# Side-chain swaps in a nanobody against Artemin a

Target, Artemin a from Percomorphaceae (possibly a single domain): PKRPKGSASCRVEKRQTRVRELGLGYDSDEIVLFKYCVGSCRPARRNYDLALGALAARGAISARKVSGRPCCRPTRYETVSFMDARAMWQTIRWLSAADCGCVG

Starting nanobody, numbered sequentially along the chain: QVKLEESGGGLVQAGRSLRLSCAASEHTFSLYHMGWFRQAPGKERESVAVIKYDGSLTSYADSVKGRFTISRDNAKKTLYLQMNSLKPEDTAVYYCAAKKLYSSGKISWGQGTQVTVSS

Co-folded model of the target and the binder:
């Protein structure tokens, strides 16, 4: 079988949470489904990444200052709607992760 | 996704009444917050009235308070809007909207029904 892609475990996880707990200033106890990204990404192997590694190993650039790995982040977002405590219909764009992936 | 079908629109003289209905095609209707929205030509769609999934809480746009009443019948899977004392300013396409509890919150929309109020 194919070797799995490194130790990358970047994936969507879901949590039911009260809107009030999102910290965005909305007054609502309505429970919504919040999706977010968890996990890590393998080092990239493009020429940029290889060169970066070689230069850092020689001390030509500071390994401490560079970011050498892709990040597990949303690749698509989705909108969440809910009813607030005054029965006003509210919408939050760009809130939940619709998909997660290694970016960078 | 819930299918929503509005009815009851038409042409009516100012001061008269109309009752809009919205039939839902899903047996889990009681898990949906519901609302009526309207859009006049050249204007953005605006909220008219909203009702909680269990009917326990409603809200209205200031321009319709005291004249319009939203209600729901969960057994019949139907949303209503009673529109009294209609004004020409109420002329718009009226849309039924639904949002399911415990979901990511995508709003489902009906196709709309035209209400025209003549002076």
């Amino acid at each position: 079988p194919k070797r799995p892609k490194g130790s990358a475990s970047c994936r969507v996880e879901k949590r039911q949470t009260r809107v009030r707990e999102l910290g965005l200033g909305y007054d609502s106890d309505e429970i919504v489904l919040f999706k977010y990204c968890v996990g890590s990404c393998r080092p990239a192997r493009r020429n940029y990444d290889l060169a970066l590694g070689a230069l850092a190993a020689r001390g030509a650039i500071s390994a401490r200052k560079v970011s050498g790995r892709p990040c597990c982040r949303p690749t698509r977002y989705e909108t969440v709607s809910f009813m607030d405590a005054r029965a006003m219909w509210q919408t939050i764009r760009w809130l939940s992760a619709a998909d997660c992936g290694c970016v960078g | 996704q819930v299918k929503l079908e509005e009815s009851g629109g038409g042409l009516v003289q100012a001061g008269r009444s109309l009752r809009l209905s919205c039939a839902a095609s899903e047996h889990t209707f009681s898990l949906y917050h519901m609302g009526w929205f309207r859009q006049a030509p050249g204007k953005e769609r605006e909220s008219v009235a909203v009702i909680k999934y269990d009917g326990s809480l409603t809200s209205y746009a200031d321009s319709v308070k005291g004249r319009f009443t939203i209600s729901r019948d969960n057994a019949k899977k139907t949303l209503y809007l009673q529109m009294n004392s209609l004004k020409p300013e109420d002329t718009a396409v009226y849309y039924c909207a639904a949002k399911k509890l415990y979901s990511s919150g995508k709003i489902s929309w009906g196709q709309g029904t035209q209400v025209t109020v003549s002076s």

All structures and changes in binding were predicted, and none was measured.

## Design 1: H33S, Y102G

Pairing H33S in CDR1 with Y102G in CDR3 was computed to be unfavorable. In the starting nanobody, His33 hydrogen-bonded to target Glu30 and packed against Met83, while Tyr102 rested on target Ile31. Removing both rings left no reliable pose, so neither swap could be blamed individually.

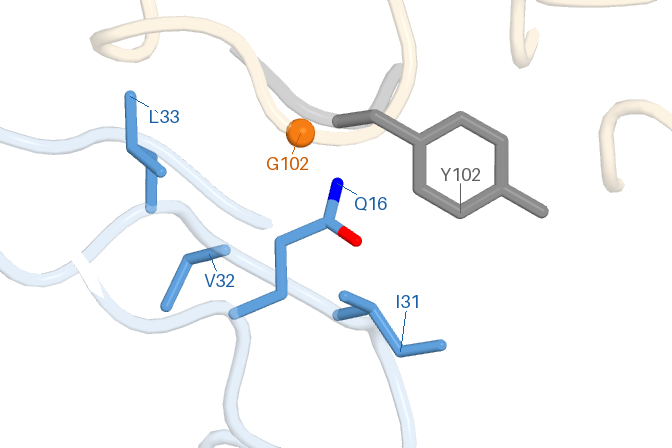
Y102G near target Gln16, Ile31, Val32 and Leu33, with the old side chain gray, the new orange and the target blue. The close-ups each come from a single predicted structure, whose polar contacts are dashed; a bond that most other predictions lack is treated as absent in the text.

## Design 2: K52L, S104Y

K52L in CDR2 and S104Y in CDR3 together gave an unfavorable prediction. Lys52 had lain against target Met83, and Ser104 had grazed target Leu33 and the strand around Val80. Tyrosine may have been too bulky there, but the pose was too uncertain to tell.

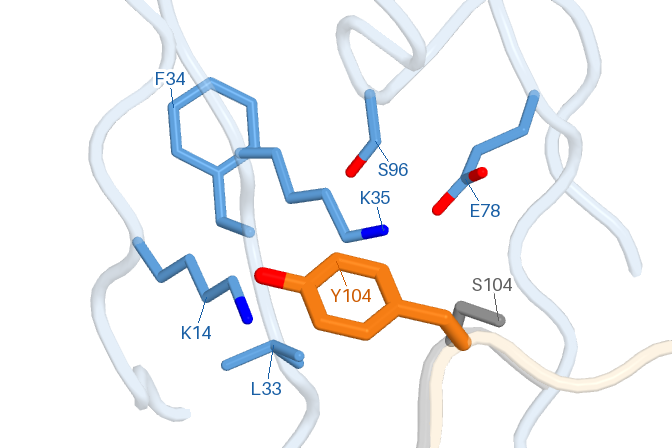
S104Y, laid onto the parent's pose, near target Leu33, Lys35, Glu78 and Ser96.

## Design 3: A97I, K99P

The CDR3 swaps A97I and K99P were computed to be unfavorable. Ala97 had only brushed target Trp89, whereas Lys99 packed on it, salt-bridged target Glu30 and hydrogen-bonded to the target's Ser81 backbone. No dependable pose emerged, perhaps because proline offers neither lysine's charge nor its reach. The starting nanobody remained the parent.

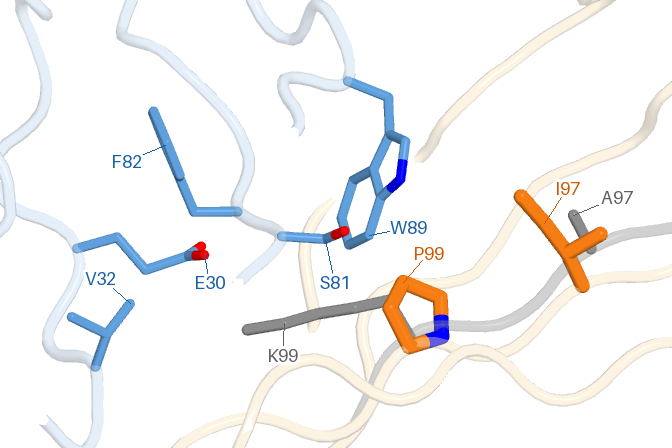
K99P and A97I with target Glu30, Ser81 and Trp89.

## Design 4: V50S, S59N, S103T

V50S and S59N in CDR2, with S103T in CDR3, were computed to be favorable. Val50 had packed against target Met83 and Trp89; serine kept the Trp89 contact and hydrogen-bonded to the target's Ala87 backbone. Position 59 moved its hydrogen bond from that backbone to target Arg86's, with asparagine packing on Ala87 and Met88. Thr103, like the serine, only skimmed target Val32 and Leu33.

Binder Lys52 traded target Met83 for Ala87, Leu57 reached target Arg86, and Gly105 lost its bond to target Ser81. Small polar side chains plausibly suited the exposed backbone of this target loop, though no swap was isolated. This became the parent.

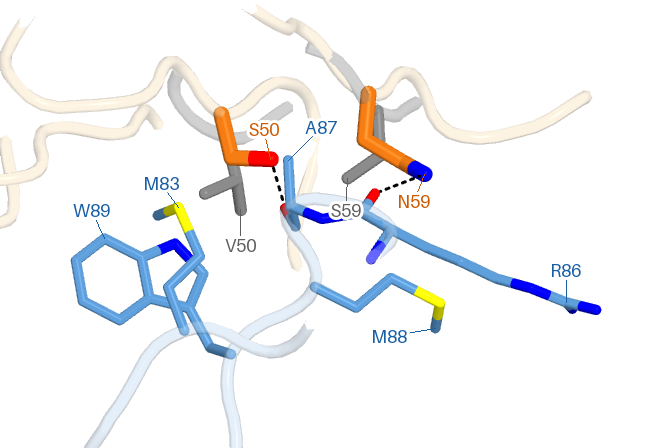
V50S and S59N beside target Met83, Arg86, Ala87, Met88 and Trp89.

## Design 5: S50L, L57F

For S50L and L57F, both in CDR2, the computed effect was unfavorable. Leu50 packed on target Met88 and Trp89 but could not make serine's bond to the Ala87 backbone. Phe57 only grazed target Ala85 and Ala87, where leucine had sat against Arg86 and Ala87. New packing by binder Lys52 and Leu101 apparently did not compensate.

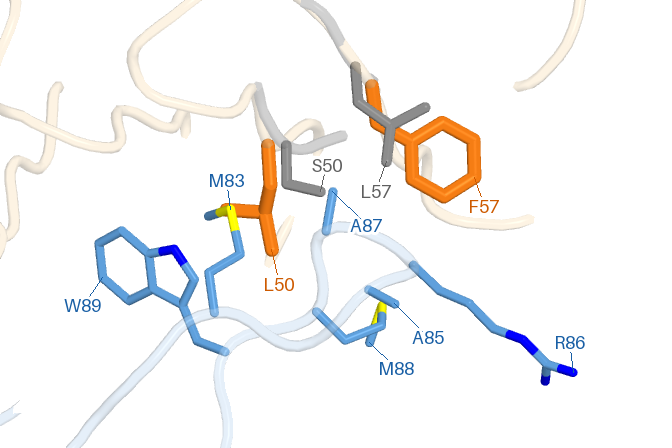
S50L and L57F along target Met83 and Ala85 through Trp89.

## Design 6: G35M, S104D

Combining G35M in CDR1 with S104D in CDR3 was predicted to be unfavorable. Met35 reached target Trp89, which glycine had hardly touched, but binder Phe37 and Ser50 lost that ring, suggesting that methionine displaced them. Asp104 stayed on target Leu33 without the parent serine's hydrogen bond to target Glu78, as expected of two acidic groups.

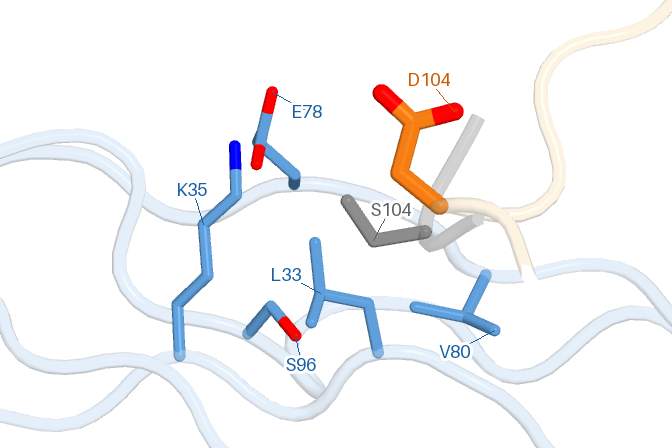
S104D near target Leu33, Lys35, Glu78 and Ser96.

## Design 7: G35N, L57F, S104T

G35N, L57F and S104T, one in each CDR, were computed to be unfavorable. Asn35 met target Trp89 while binder Ser50 lost it, and Phe57 again gave up leucine's packing on the target loop. Thr104 kept target Leu33 and made a backbone bond with Ser81, but lacked the Glu78 bond. Filling position 35 seemed once more to cost a neighbor its contact.

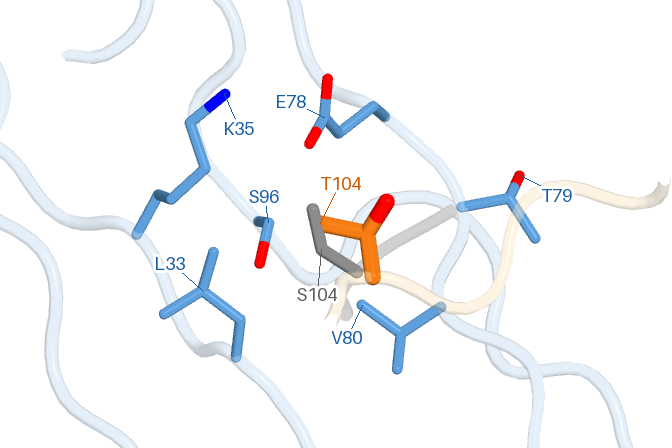
S104T among target Leu33, Glu78, Thr79, Val80 and Ser96.

## Design 8: S50E, Y102W, T103F

The prediction for S50E in CDR2 with Y102W and T103F in CDR3 was strongly unfavorable, and no pose could be trusted. Glutamate could not donate Ser50's hydrogen bond to target Ala87, and it brought a charge beside Trp89. The larger rings may also have crowded target Ile31 through Leu33, where Tyr102 and Thr103 had lain.

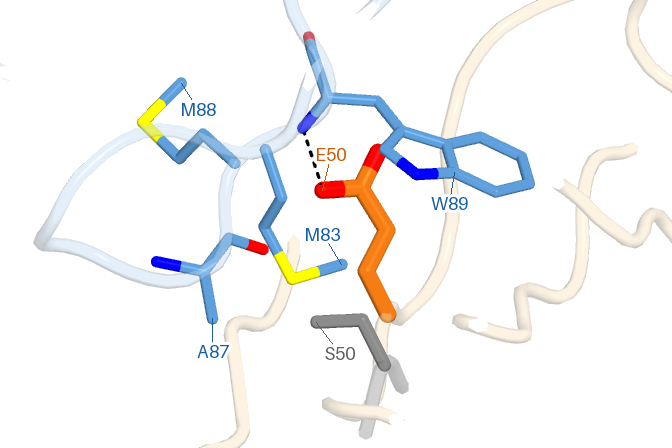
S50E beside target Met83, Ala87, Met88 and Trp89.

## Design 9: G35P, S50L, K52P

G35P in CDR1 plus S50L and K52P in CDR2 was computed to be highly unfavorable. Gly35 had bordered target Trp89, while Ser50 and Lys52 both engaged target Ala87. The model found no convincing placement. Proline restricts the backbone and lacks an amide hydrogen, so it may have distorted the nanobody's strands.

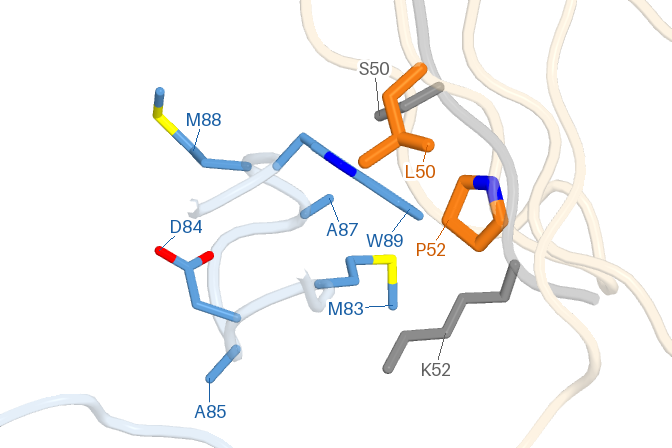
S50L and K52P near target Met83, Ala87 and Trp89.

## Design 10: S50Q, I51V, T103I

An unfavorable change was computed for S50Q and I51V in CDR2 with T103I in CDR3. Ile51 had only brushed target Met83, and Thr103 target Val32 and Leu33. Glutamine may have been too long for Ser50's place by target Ala87 and Trp89, but an unresolved pose left the cause open. Design 4 remained the parent.

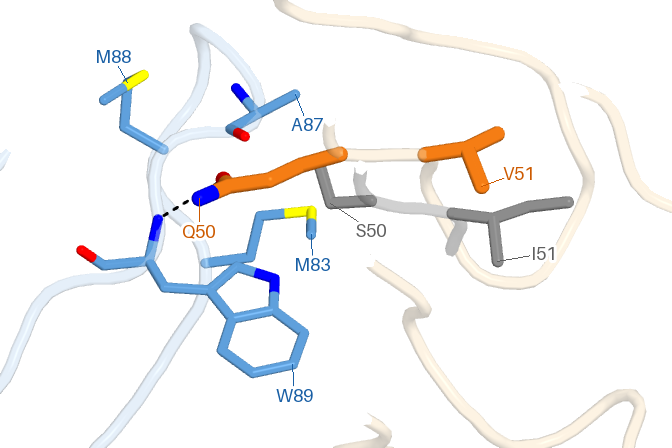
S50Q and I51V with target Met83, Ala87, Met88 and Trp89.

## Design 11: Y102G, K106G

Two CDR3 swaps, Y102G and K106G, were computed to be favorable. Tyr102 had packed on target Ile31; glycine instead used its backbone to bond with target Gln16 and the Ile31 backbone. Lys106 had no lasting contact, and Gly106 just skimmed target Thr79 and Ser81.

Binder Ser104 gained hydrogen bonds to target Ser96 and the Leu33 backbone, and Lys52 gained one to the target's Asp84 backbone. The glycines probably let CDR3 settle closer to the target's strands. Both were carried forward in the new parent.

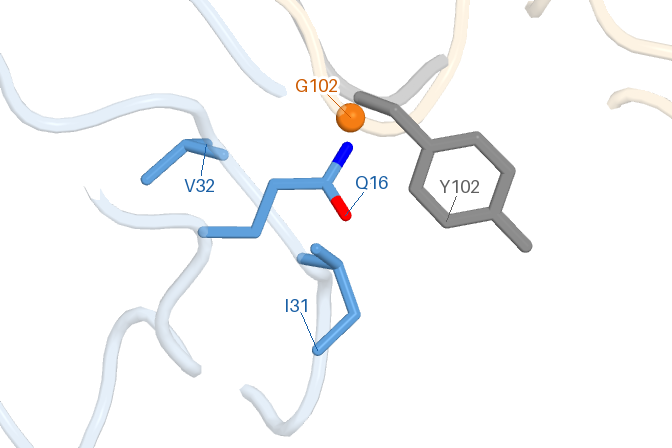
Y102G beside target Gln16, Ile31 and Val32.

## Design 12: L57E, S104D

L57E in CDR2 with S104D in CDR3 came out strongly unfavorable in the prediction. Glu57 preserved leucine's packing on target Arg86 and Ala87. Asp104 salt-bridged target Lys35, but sat near the like-charged Glu78 and lost serine's hydrogen bonds. Binder Gly102 and Thr103 also lost backbone bonds to target Gln16 and Leu33. Repulsion may have unsettled CDR3, even though binder Lys99 gained a salt bridge with target Glu30.

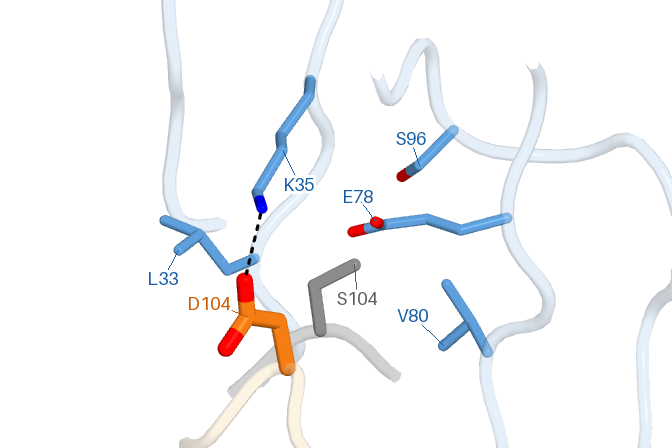
S104D with target Leu33, Lys35, Glu78 and Ser96.

## Design 13: N59S, T103S, G106I

Reverting N59S in CDR2 and T103S in CDR3, while adding G106I, was computed to be markedly unfavorable. Ser59 still touched target Ala87 but lost asparagine's bond to the Arg86 backbone. Ser103 lost the backbone pairing with target Leu33, and Ile106 found no stable partner.

Binder Ser50 switched its hydrogen bond from target Ala87 to Trp89, while Lys99 and Ser104 lost their bonds to target backbone. The damage appeared to span both loops and could not be assigned to one swap.

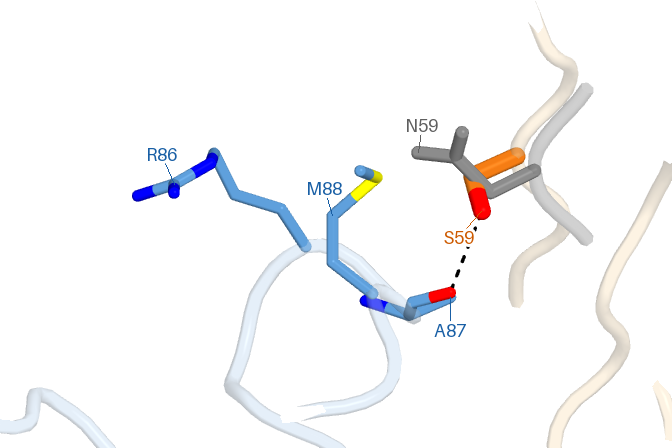
N59S beside target Arg86, Ala87 and Met88.

## Design 14: H33S, L101I

The computed effect of H33S in CDR1 and L101I in CDR3 was favorable. Ser33 kept histidine's bond to target Glu30 and its Met83 packing, though it no longer reached Trp89. Ile101 packed on target Glu30, which leucine had only grazed.

Binder Ser50 gained target Met83, and Lys52 exchanged its target Asp84 bond for a salt bridge with Glu30, perhaps using room left by histidine. Ser104 lost its bond to the target's Leu33 backbone. This became the parent, containing both swaps from design 1, whose effect thus seemed to depend on the surrounding sequence.

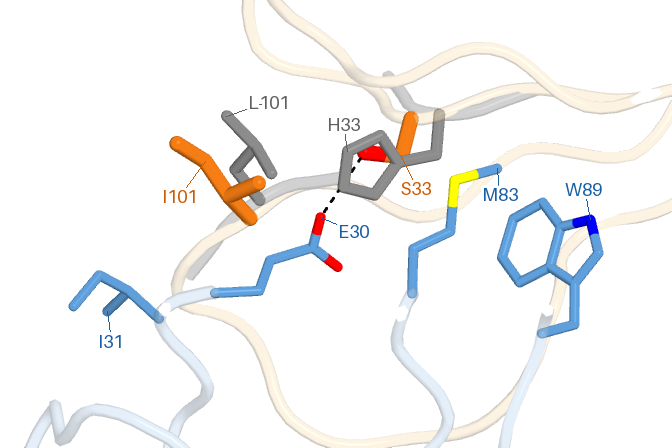
H33S and L101I near target Glu30, Ile31, Met83 and Trp89.

## Design 15: Y53N, I101L

Y53N in CDR2 with the CDR3 reversion I101L was predicted to be unfavorable. Asn53 lost tyrosine's faint touch on target Glu30, while Leu101 still packed there. Binder Ser50 came off target Met83, and Lys52 off Ala87. The swapped residues' own contacts did little to explain the result.

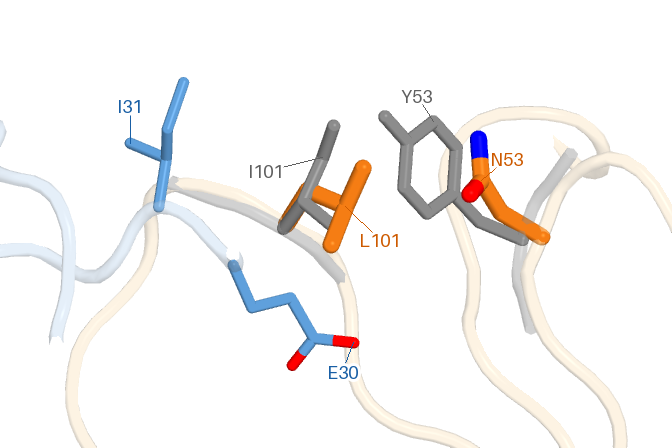
I101L and Y53N near target Glu30 and Ile31.

## Design 16: S50G, S104D, G105H

S50G in CDR2 with S104D and G105H in CDR3 was computed to be very unfavorable. Gly50 lost serine's packing on target Met83 and its Ala87 bond. Asp104 left target Glu78 and Ser96 for Gln16 and Val32, keeping Leu33. His105 lost glycine's backbone pairing with target Thr79 and Ser81.

Binder Lys52 and Ile101 let go of target Glu30, and Lys99 lost its Ser81 bond. A new salt bridge from framework Glu44 to target Arg93 suggested that the whole nanobody had shifted.

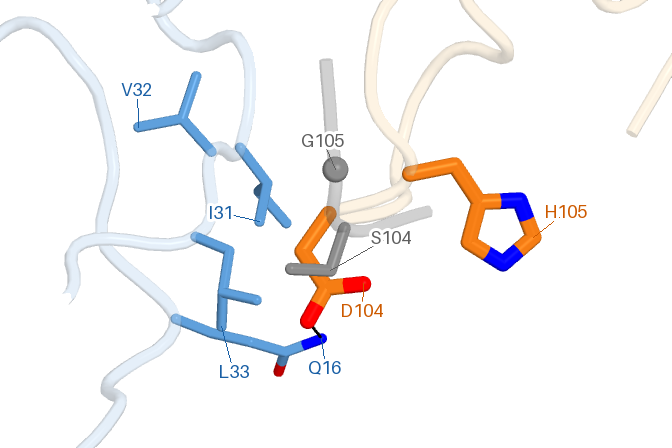
S104D and G105H, with the parent laid onto the new pose, near target Gln16, Ile31, Val32 and Leu33.

## What the target wanted

Design 14 was the best overall, with a confidently modelled interface and much better predicted binding than the start. It carried H33S, V50S, S59N, L101I, Y102G, S103T and K106G.

Final nanobody: QVKLEESGGGLVQAGRSLRLSCAASEHTFSLYSMGWFRQAPGKERESVASIKYDGSLTNYADSVKGRFTISRDNAKKTLYLQMNSLKPEDTAVYYCAAKKIGTSGGISWGQGTQVTVSS

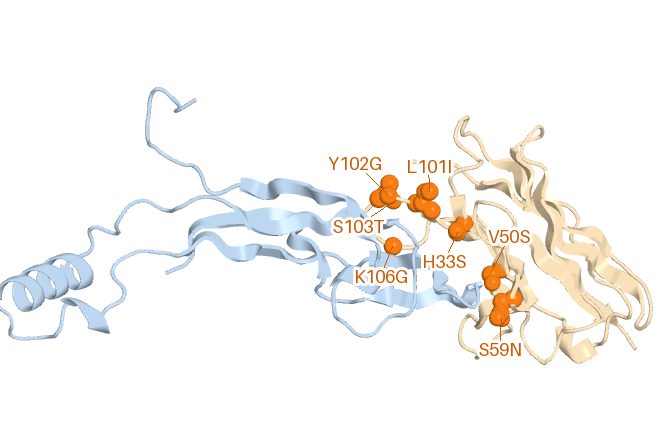
The final complex, with the target pale blue, the binder pale orange and the changed side chains as orange spheres.

The predictions favored a CDR3 of small residues that paired its backbone with the target's strands: Gly102 with Ile31, Thr103 with Leu33, and Gly105 with Thr79 and Ser81. Glycine also suited binder position 106. At 104, they favored a small, neutral serine bonding to target Glu78 and Ser96.

Along the target's Arg86 and Ala87, they favored hydrogen-bond donors at binder Ser50 and Asn59, with aliphatic Leu57 alongside. Target Glu30 was met by binder Ser33's hydroxyl, Lys52's charge and Ile101's packing. Binder Ser33, Ser50 and Lys52 covered target Met83, while Phe37, Lys99 and Ile107 supplied nonpolar surface for target Trp89.

The predictions argued against aspartate at binder position 104, phenylalanine at 57, replacing Gly35 or Ser50, and prolines at the interface. Because every design combined swaps, these preferences remained inferences about individual positions.